# Nanobody variants against a Schizophora protein-tyrosine-phosphatase

The target was a protein-tyrosine-phosphatase from Schizophora, possibly a single domain of it.

Target sequence: MQILEQREPLRNTTSCNEKFEFEKAQSEKCENPQSFPGVSQLLPSLYLCGASVLSPTLITTLGINFVINASSELPDTPLPSTTNTLYLRVSIPDRPSAELSKHFDEVADMIEEVRLNGGKTLVHCVAGVSRSATLCLAYLMKYSEMSLREAFFHVKSIRPQIRPNTGFFQQLRCYEELRYGSQSVQMLFLECLQREIPDVYESEFRPMEEFYRRQRKVNRCAHEKPLAT

Starting nanobody, numbered sequentially rather than by an antibody scheme: EVQLVESGGGVVQPGGSLRLSCAASGFFFAEFNNYWYRQAAGIERELIASISFDGSIKYVDSVKGRFTISRDNSENTMYLQMNSLRAEDTGLYYCAAGTGTDDDDPDDFLYWGQGTLVTVSS

Predicted complex (target, then binder):
């Protein structure tokens, strides 16, 4: 019986006759359930971070059985040499036009399979704020029965820096609508961006929107150059 | 509390290198188009490099190949790596943020930092 240790892109998984042997390889040395700096525990079985905090030691210490690298530009994640950690690459750039939604179901199903076998998954990208956060949100909607709004605030309360790009957020809204027939997050137009944003981002943009409106009014009155304040 | 703060300026010999930083607070820097401008004494401020919210990068010809713009979204910070510096690169360097519309509307508003001085002299 072979455990998959290869670092592979998502688009071509190897074998589906592989058995999970996580229940016998579990360590009782879960001595610290609290977060490590830069690592966010979203559920007992699910972790989210950026690449800068990753190490084989971190993966071993947290007891991670499955690592998902949601990036096209990072090297393969360095895994512990003495464990059989499963690895998946979702090769995707952090751009609004990139289609991450085609991976939502498959990735969510893999995370849940690991959880049902008693294992833990760590999802990362470069910064742990957009691509990996998006995949975690899709999983929470599918298997924790959260609306997109509920999932977003769950993750945001744990990792305040998450901010999926607006294209990924729209893909999440479409995913919610397909699954539940409704959308819990609406789009708002902001003048300072000349674009729509998810309504859950409104408070974070409010100071700049108010500043933009005031400075634009001053500039239209001519002869006054705005100052940075 | 919207702020852009430049740093990393200084005095350097011709052929040398500097890295400028622009740290943003009060908003998500990467959701805007981000710019580096410079102003030599007695001259109007000129755009030298930009990175749009979708990641597209542009340079003016005079710095192309020598300067590199980048962005670290986790630190809400933009950088300008300046190599092979010349005397004509001397000036105040400003970072700025503006709208990232796909409508081809020109930005009629930019939010500016305070500037950081770069001096290239022997």
């Amino acid at each position: 019986m072979q455990i998959l240790e290869q670092r592979e892109p998502l688009r071509n998984t190897t074998s589906c006759n592989e058995k999970f042997e996580f229940e016998k390889a579990q360590s009782e040395k879960c001595e610290n359930p609290q977060s490590f700096p830069g690592v966010s525990q979203l559920l007992p079985s699910l972790y989210l971070c950026g690449a800068s905090v990753l190490s084989p030691t971190l993966i071993t210490t947290l007891g991670i059985n499955f690592v998902i690298n949601a990036s096209s530009e990072l090297p393969d994640t360095p895994l512990p040499s003495t464990t059989n950690t499963l690895y998946l690459r979702v090769s995707i750039p952090d751009r609004p036009s990139a289609e991450l939604s085609k991976h939502f179901d498959e990735v969510a199903d893999m995370i849940e399979e690991v959880r049902l076998n008693g294992g833990k998954t760590l999802v990362h990208c470069v910064a742990g704020v957009s691509r990996s956060a998006t995949l975690c949100l899709a999983y929470l909607m599918k298997y924790s029965e959260m609306s997109l709004r509920e999932a977003f605030f769950h993750v945001k309360s744990i990792r305040p820096q998450i901010r999926p790009n607006t294209g990924f957020f729209q893909q999440l809204r479409c995913y919610e609508e397909l699954r539940y027939g409704s959308q819990s997050v609406q789009m708002l137009f902001l003048e300072c961006l000349q674009r729509e944003i998810p309504d859950v981002y409104e408070s974070e943009f409010r100071p700049m929107e108010e500043f933009y409106r005031r400075q634009r009014k001053v500039n239209r009155c001519a002869h006054e150059k705005p100052l940075a304040t | 509390e919207v702020q852009l703060v430049e740093s990393g300026g200084g005095v350097v010999q011709p052929g040398g290198s500097l890295r400028l930083s622009c740290a943003a607070s009060g908003f998500f820097f990467a959701e805007f188009n981000n710019y580096w401008y410079r102003q030599a004494a007695g001259i109007e401020r000129e755009l030298i490099a930009s990175i749009s919210f979708d990641g597209s990068i542009k340079y003016v010809d005079s710095v192309k190949g020598r300067f590199t713009i980048s962005r670290d979204n986790s630190e809400n910070t933009m950088y300008l790596q300046m190599n092979s510096l010349r005397a004509e690169d001397t000036g105040l360097y400003y970072c700025a943020a503006g709208t990232g519309t796909d409508d081809d509307d020109p930005d009629d508003f930019l939010y500016w930092g305070q500037g950081t001085l770069v001096t290239v002299s022997s």

Every structure and binding outcome here was computed rather than measured.

## 1. F32L+F53Y

The F32L+F53Y replacements boosted predicted affinity for the target. In CDR1, F32 had lain against target C192, L193, F205 and M208, and the smaller leucine kept only L193 and M208. In CDR2, Y53 retained the contact with target R195, added a hydrogen bond to it, plausibly through the new hydroxyl, and reached P96. The pose shifted, and binder V2 left target M208. Neither replacement could be credited alone, and both were carried forward.

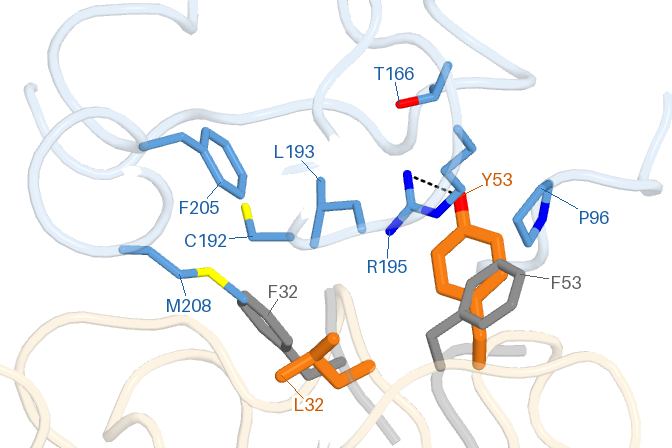
F32L+F53Y near target P96, L193, R195 and M208, with old side chains gray, new ones orange and target residues blue. Each close-up shows one of several predicted models, with close polar atoms joined by dashes; the discussion ignores those that don't recur across predictions.

## 2. F27V+Y53K

With F27V+Y53K in place, predicted binding fell far below that of the best design so far. CDR1 residue F27 had rested on target M208, while Y53 had engaged target P96 and R195. The variant had no reliable pose, leaving its contacts unknown. Valine may have been too short to reach M208, and lysine may have been repelled by R195.

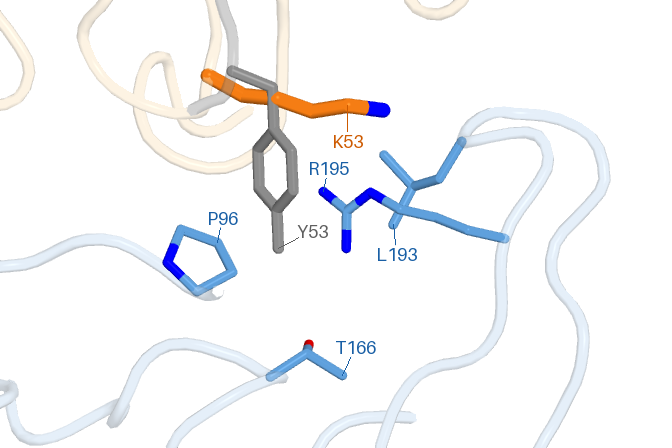
Y53K laid onto the earlier design's pose, beside target P96, T166, L193 and R195.

## 3. F28Q+E31Q

As I read the prediction, F28Q+E31Q was a large loss for binding. In CDR1, F28 had fitted against target R163, E204 and F205. E31 had formed salt bridges with target R163 and R195, made a backbone hydrogen bond to R195 and touched F205. The variant could not be placed with confidence. The glutamines removed both an aromatic surface and a charge suited to the two arginines, and either loss could have been responsible.

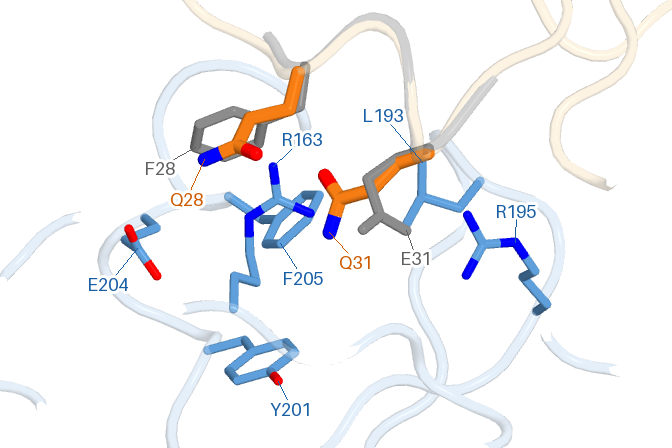
F28Q+E31Q laid onto the earlier design's pose, near target R163, R195, E204 and F205.

## 4. Y53L+F109I

The computed binding call for Y53L+F109I was a large loss. Y53 had contacted target P96 and R195, and F109 in CDR3 had leaned on target Y212. No dependable pose emerged. Both new side chains were hydrophobic, which suggested that at least one site needed something more, such as a flat ring's shape and reach.

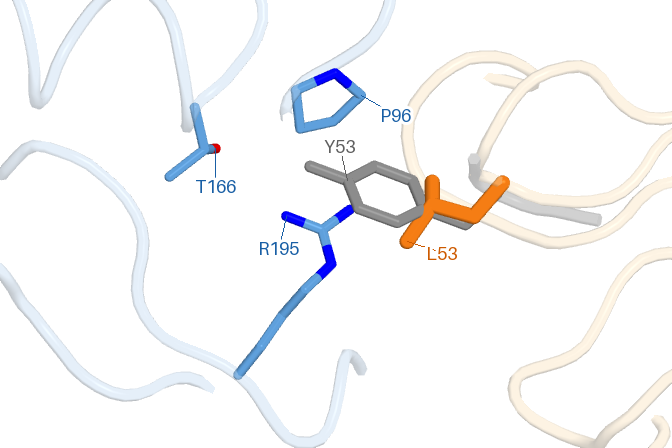
Y53L with target P96, T166 and R195.

## 5. D54E+G55R

The prediction for D54E+G55R placed it about level with the best design so far. In CDR2, D54 had only grazed target R95 and P96, and G55 had grazed R95. The longer E54 hydrogen-bonded to target S97. R55 lay against R95 and engaged target D94 through a salt bridge and a hydrogen bond to its backbone. The cost of ordering and desolvating two flexible, charged side chains may have cancelled these additions. The pair was not kept.

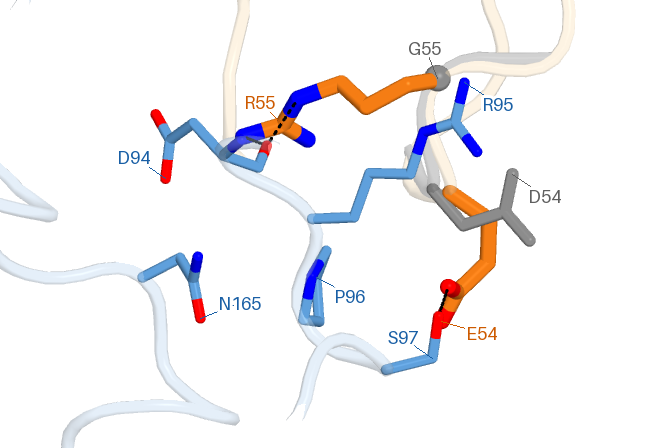
D54E+G55R with target D94, R95, P96 and S97.

## 6. G55H

The G55H replacement compromised predicted affinity for the target. Histidine settled against target R95, which glycine had scarcely reached, so the contacts did not explain the decline. One possibility was that a side chain strained this part of CDR2 without supplying the compensating polar bonds seen with D54E+G55R.

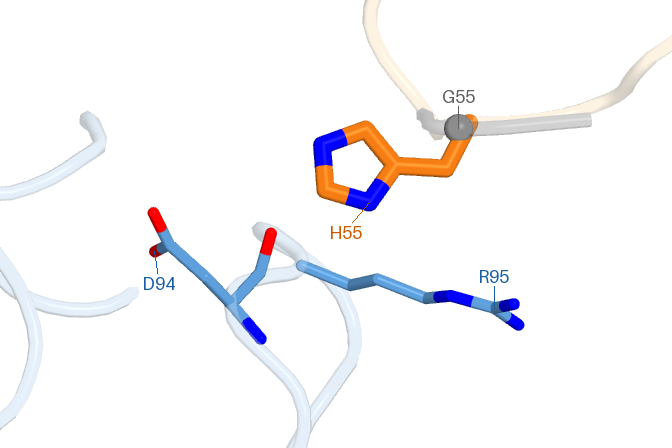
G55H beside target D94 and R95.

## 7. F28T

With F28T in place, predicted binding fell steeply, and no trustworthy pose remained. A small, polar threonine probably could not cover the surface that the ring had occupied across target R163, E204 and F205. This variant isolated the importance of F28. It also meant that the loss with F28Q+E31Q could not establish a separate need for E31.

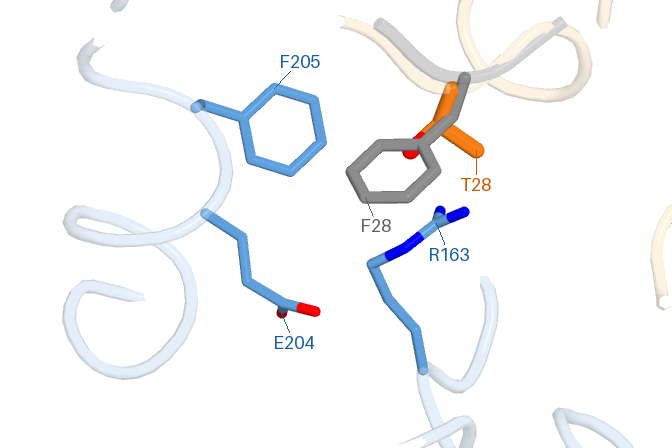
F28T laid onto the earlier design's pose, with target R163, E204 and F205.

## 8. T99F

To my eye, T99F was a large gain for predicted binding. In CDR3, threonine had sat against target L193 and Q194, whereas phenylalanine met the helical residues F211 and Y212 in a shifted pose. Binder G100 gained a backbone-to-backbone hydrogen bond with target C192. Binder D107 gained contact with target R216 and a salt bridge to R220, while binder Y111 lost target M208.

I inferred that joining the target's two aromatic rings had seated CDR3 more favorably. T99F was carried forward with F32L+F53Y as the best design so far.

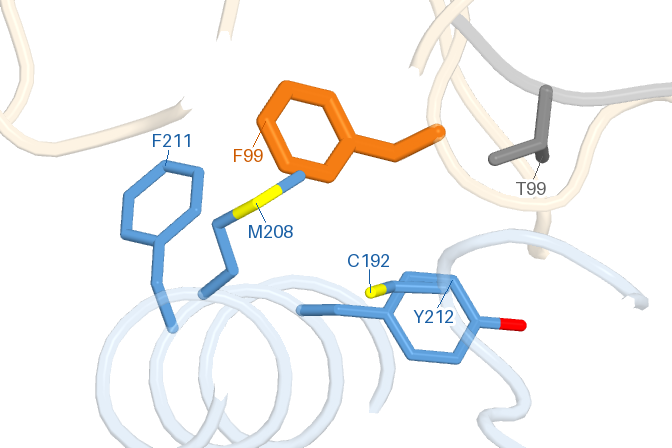
T99F with target C192, M208, F211 and Y212, the old binder laid onto the new pose.

## 9. D103I

The computed binding call for D103I was essentially no change. In CDR3, aspartate had touched target Q194, but isoleucine found no lasting partner. Binder T101 took up contact with Q194, and binder D107 gained a backbone hydrogen bond to target Y212, perhaps making up the difference. D103 was retained.

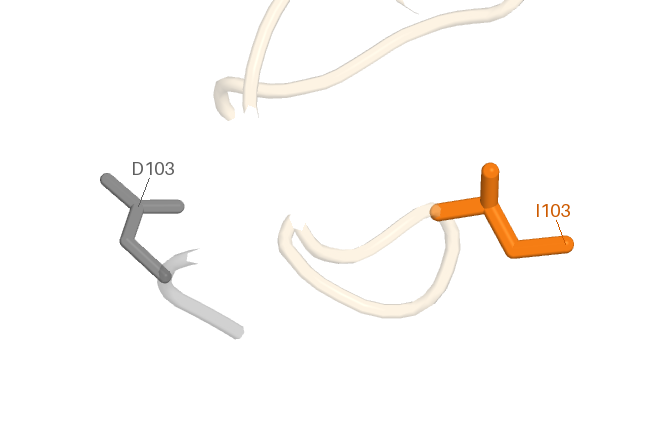
D103I, the old binder laid onto the new pose, with no target residue near enough to draw.

## 10. Y53N

The prediction for Y53N placed it far below the best design so far. Tyrosine had rested against target P96 and R195, while asparagine only brushed R195. Y53 had no longer shown its earlier hydrogen bond in that best design, so lost ring packing was the likelier cause. This reading also fitted the paired variants carrying lysine or leucine here.

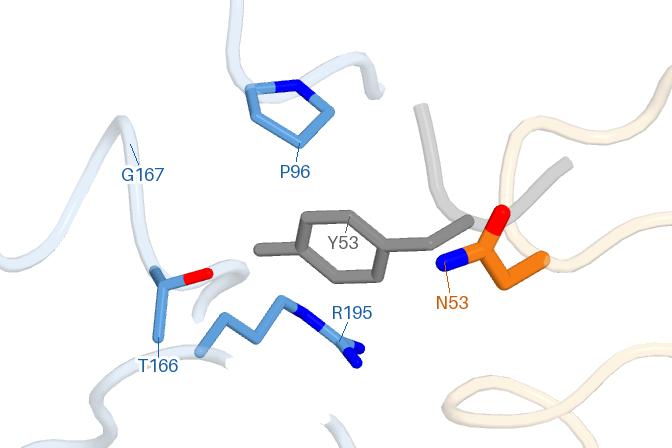
Y53N with target P96, T166, G167 and R195.

## 11. Y111F

The Y111F replacement left predicted affinity about where it was. Either ring at this CDR3 position lay against target F211, and binder T101 picked up contact with target Q194. The hydroxyl therefore appeared to contribute little. The replacement was not carried forward.

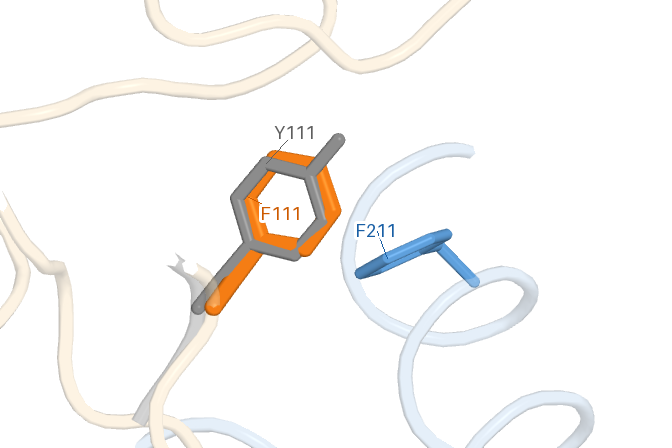
Y111F beside target F211.

## 12. G100L+D105Q

With G100L+D105Q in place, predicted binding dropped sharply. Leucine lost glycine's backbone hydrogen bond to target C192 and found no stable substitute. Position 105, also in CDR3, had no persistent contact before or after. Binder Y53 lost target P96, and binder D107 lost target R216 and the R220 salt bridge. New contacts from binder E31 to target L193 and binder F99 to target C192 evidently did not compensate. Leucine's bulk may have held the loop away, although D105Q could have contributed.

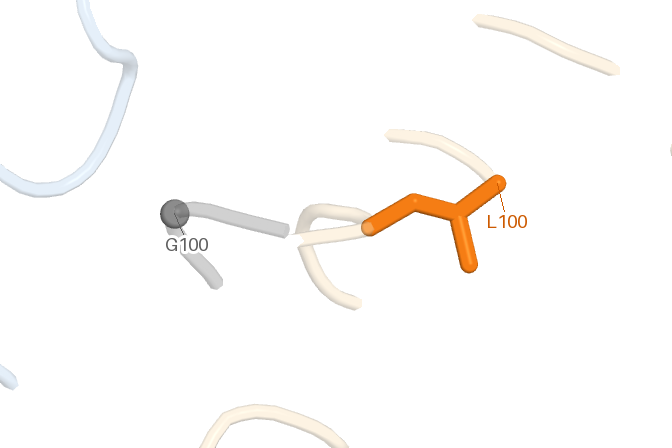
G100L, the old binder laid onto the new pose, with no target residue within drawing range.

## 13. D107Q

The way I saw it, D107Q was a non-event for predicted binding. In CDR3, aspartate had contacted target R216 and R220, forming a salt bridge with the latter. Glutamine held neither, while binder D108 gained packing against target Y212. The bridge seemed to be worth little overall, as is common when water competes for surface charges. D107 stayed.

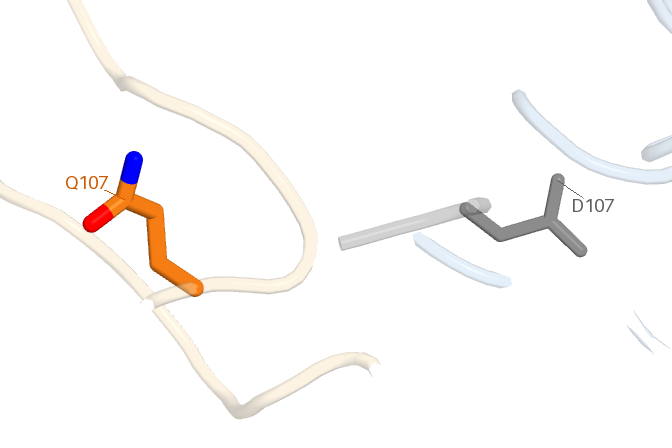
D107Q, the old binder laid onto the new pose, with no target residue close enough to show.

## 14. G100V+D105E

The computed binding call for G100V+D105E was a large loss. G100 had bonded to the backbone of target C192, whereas D105 had lacked a steady partner. Without a credible pose, the new contacts could not be read. Because D105E preserved the charge, I suspected the branched valine of obstructing the close backbone approach.

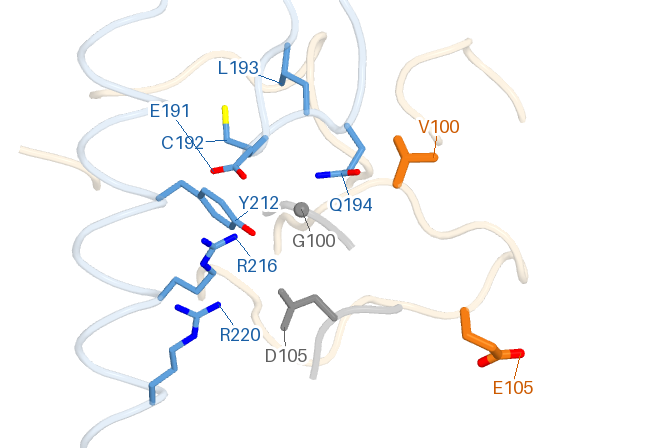
G100V+D105E laid onto the earlier design's pose, with target C192, L193, Q194, Y212 and R216.

## 15. F99L+G100A

The prediction for F99L+G100A placed it far below the best design so far. F99 had engaged target F211 and Y212, but leucine lay against C192, L193 and Q194 instead. Alanine lost the backbone hydrogen bond to C192, and binder framework residue S74 gained contact with target A127. Even a methyl group may have been too much at position 100, but the missing ring at 99 was also a plausible cause.

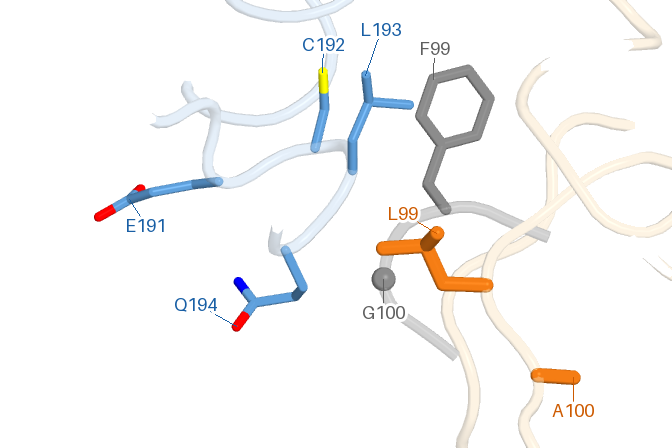
F99L+G100A with target E191, C192, L193 and Q194, the old binder laid onto the new pose.

## 16. F99V+P106Y

The F99V+P106Y replacements weakened predicted affinity. The pose shifted, and position 99 left target F211 and Y212 for L193 and Q194, the partners threonine had once used. In CDR3, P106 had skimmed target H223, and tyrosine made no sustained contact. Binder G100 lost its bond to target C192, and binder D107 lost target R216 and R220. This reversal of the contacts gained with T99F suggested that the ring held the loop in position, although P106Y was not tested alone.

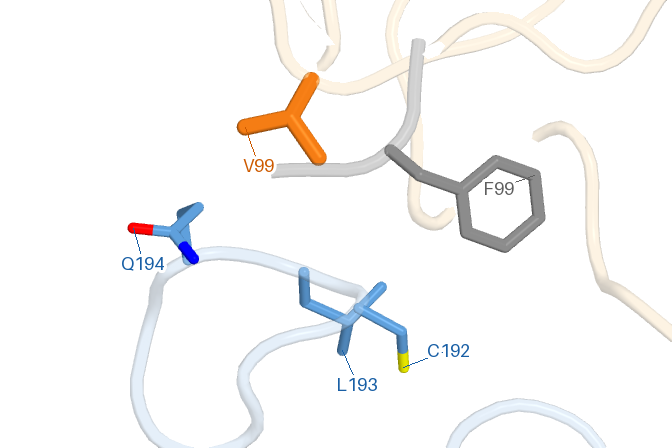
F99V with target C192, L193 and Q194, the old binder laid onto the new pose.

## The best design and what the predictions favored

The best design overall was variant 8, carrying F32L+F53Y+T99F. Its predicted binding ranked far above that of the start, and its modelled interface was moderately confident.

Final sequence: EVQLVESGGGVVQPGGSLRLSCAASGFFFAELNNYWYRQAAGIERELIASISYDGSIKYVDSVKGRFTISRDNSENTMYLQMNSLRAEDTGLYYCAAGFGTDDDDPDDFLYWGQGTLVTVSS

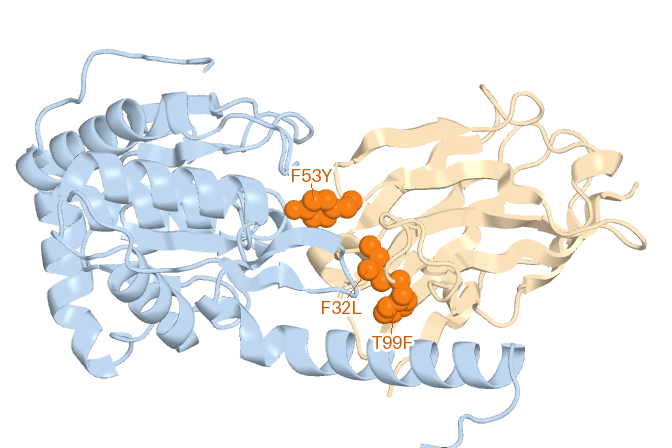
The whole final complex, with the target pale blue, the binder pale orange and side chains that differ from the start as orange spheres.

The predictions favored aromatic side chains at three binder positions, each supported by a single replacement. F28 covered target R163, E204, F205 and M208, Y53 rested on P96 and R195, and F99 met F211 and Y212. They also appeared to favor glycine at 100 for backbone pairing with target C192, though that evidence came only from paired replacements.

Around this core, binder F27 and L32 offered hydrophobic surface to target M208, acidic E31 paired with target R163 and R195, and F109 added a ring against target F211, Y212 and Q215. Their separate contributions remained unresolved. Tyrosine and phenylalanine served about equally at 111, and binder D103 and D107 each tolerated the replacement tried.

The predictions argued against non-aromatic residues at 28, 53 and 99, added bulk at 100 and histidine at 55. Extra polar bonds from 54 and 55 brought no net benefit. In these models, the target mainly rewarded well-placed rings and a CDR3 backbone able to approach closely.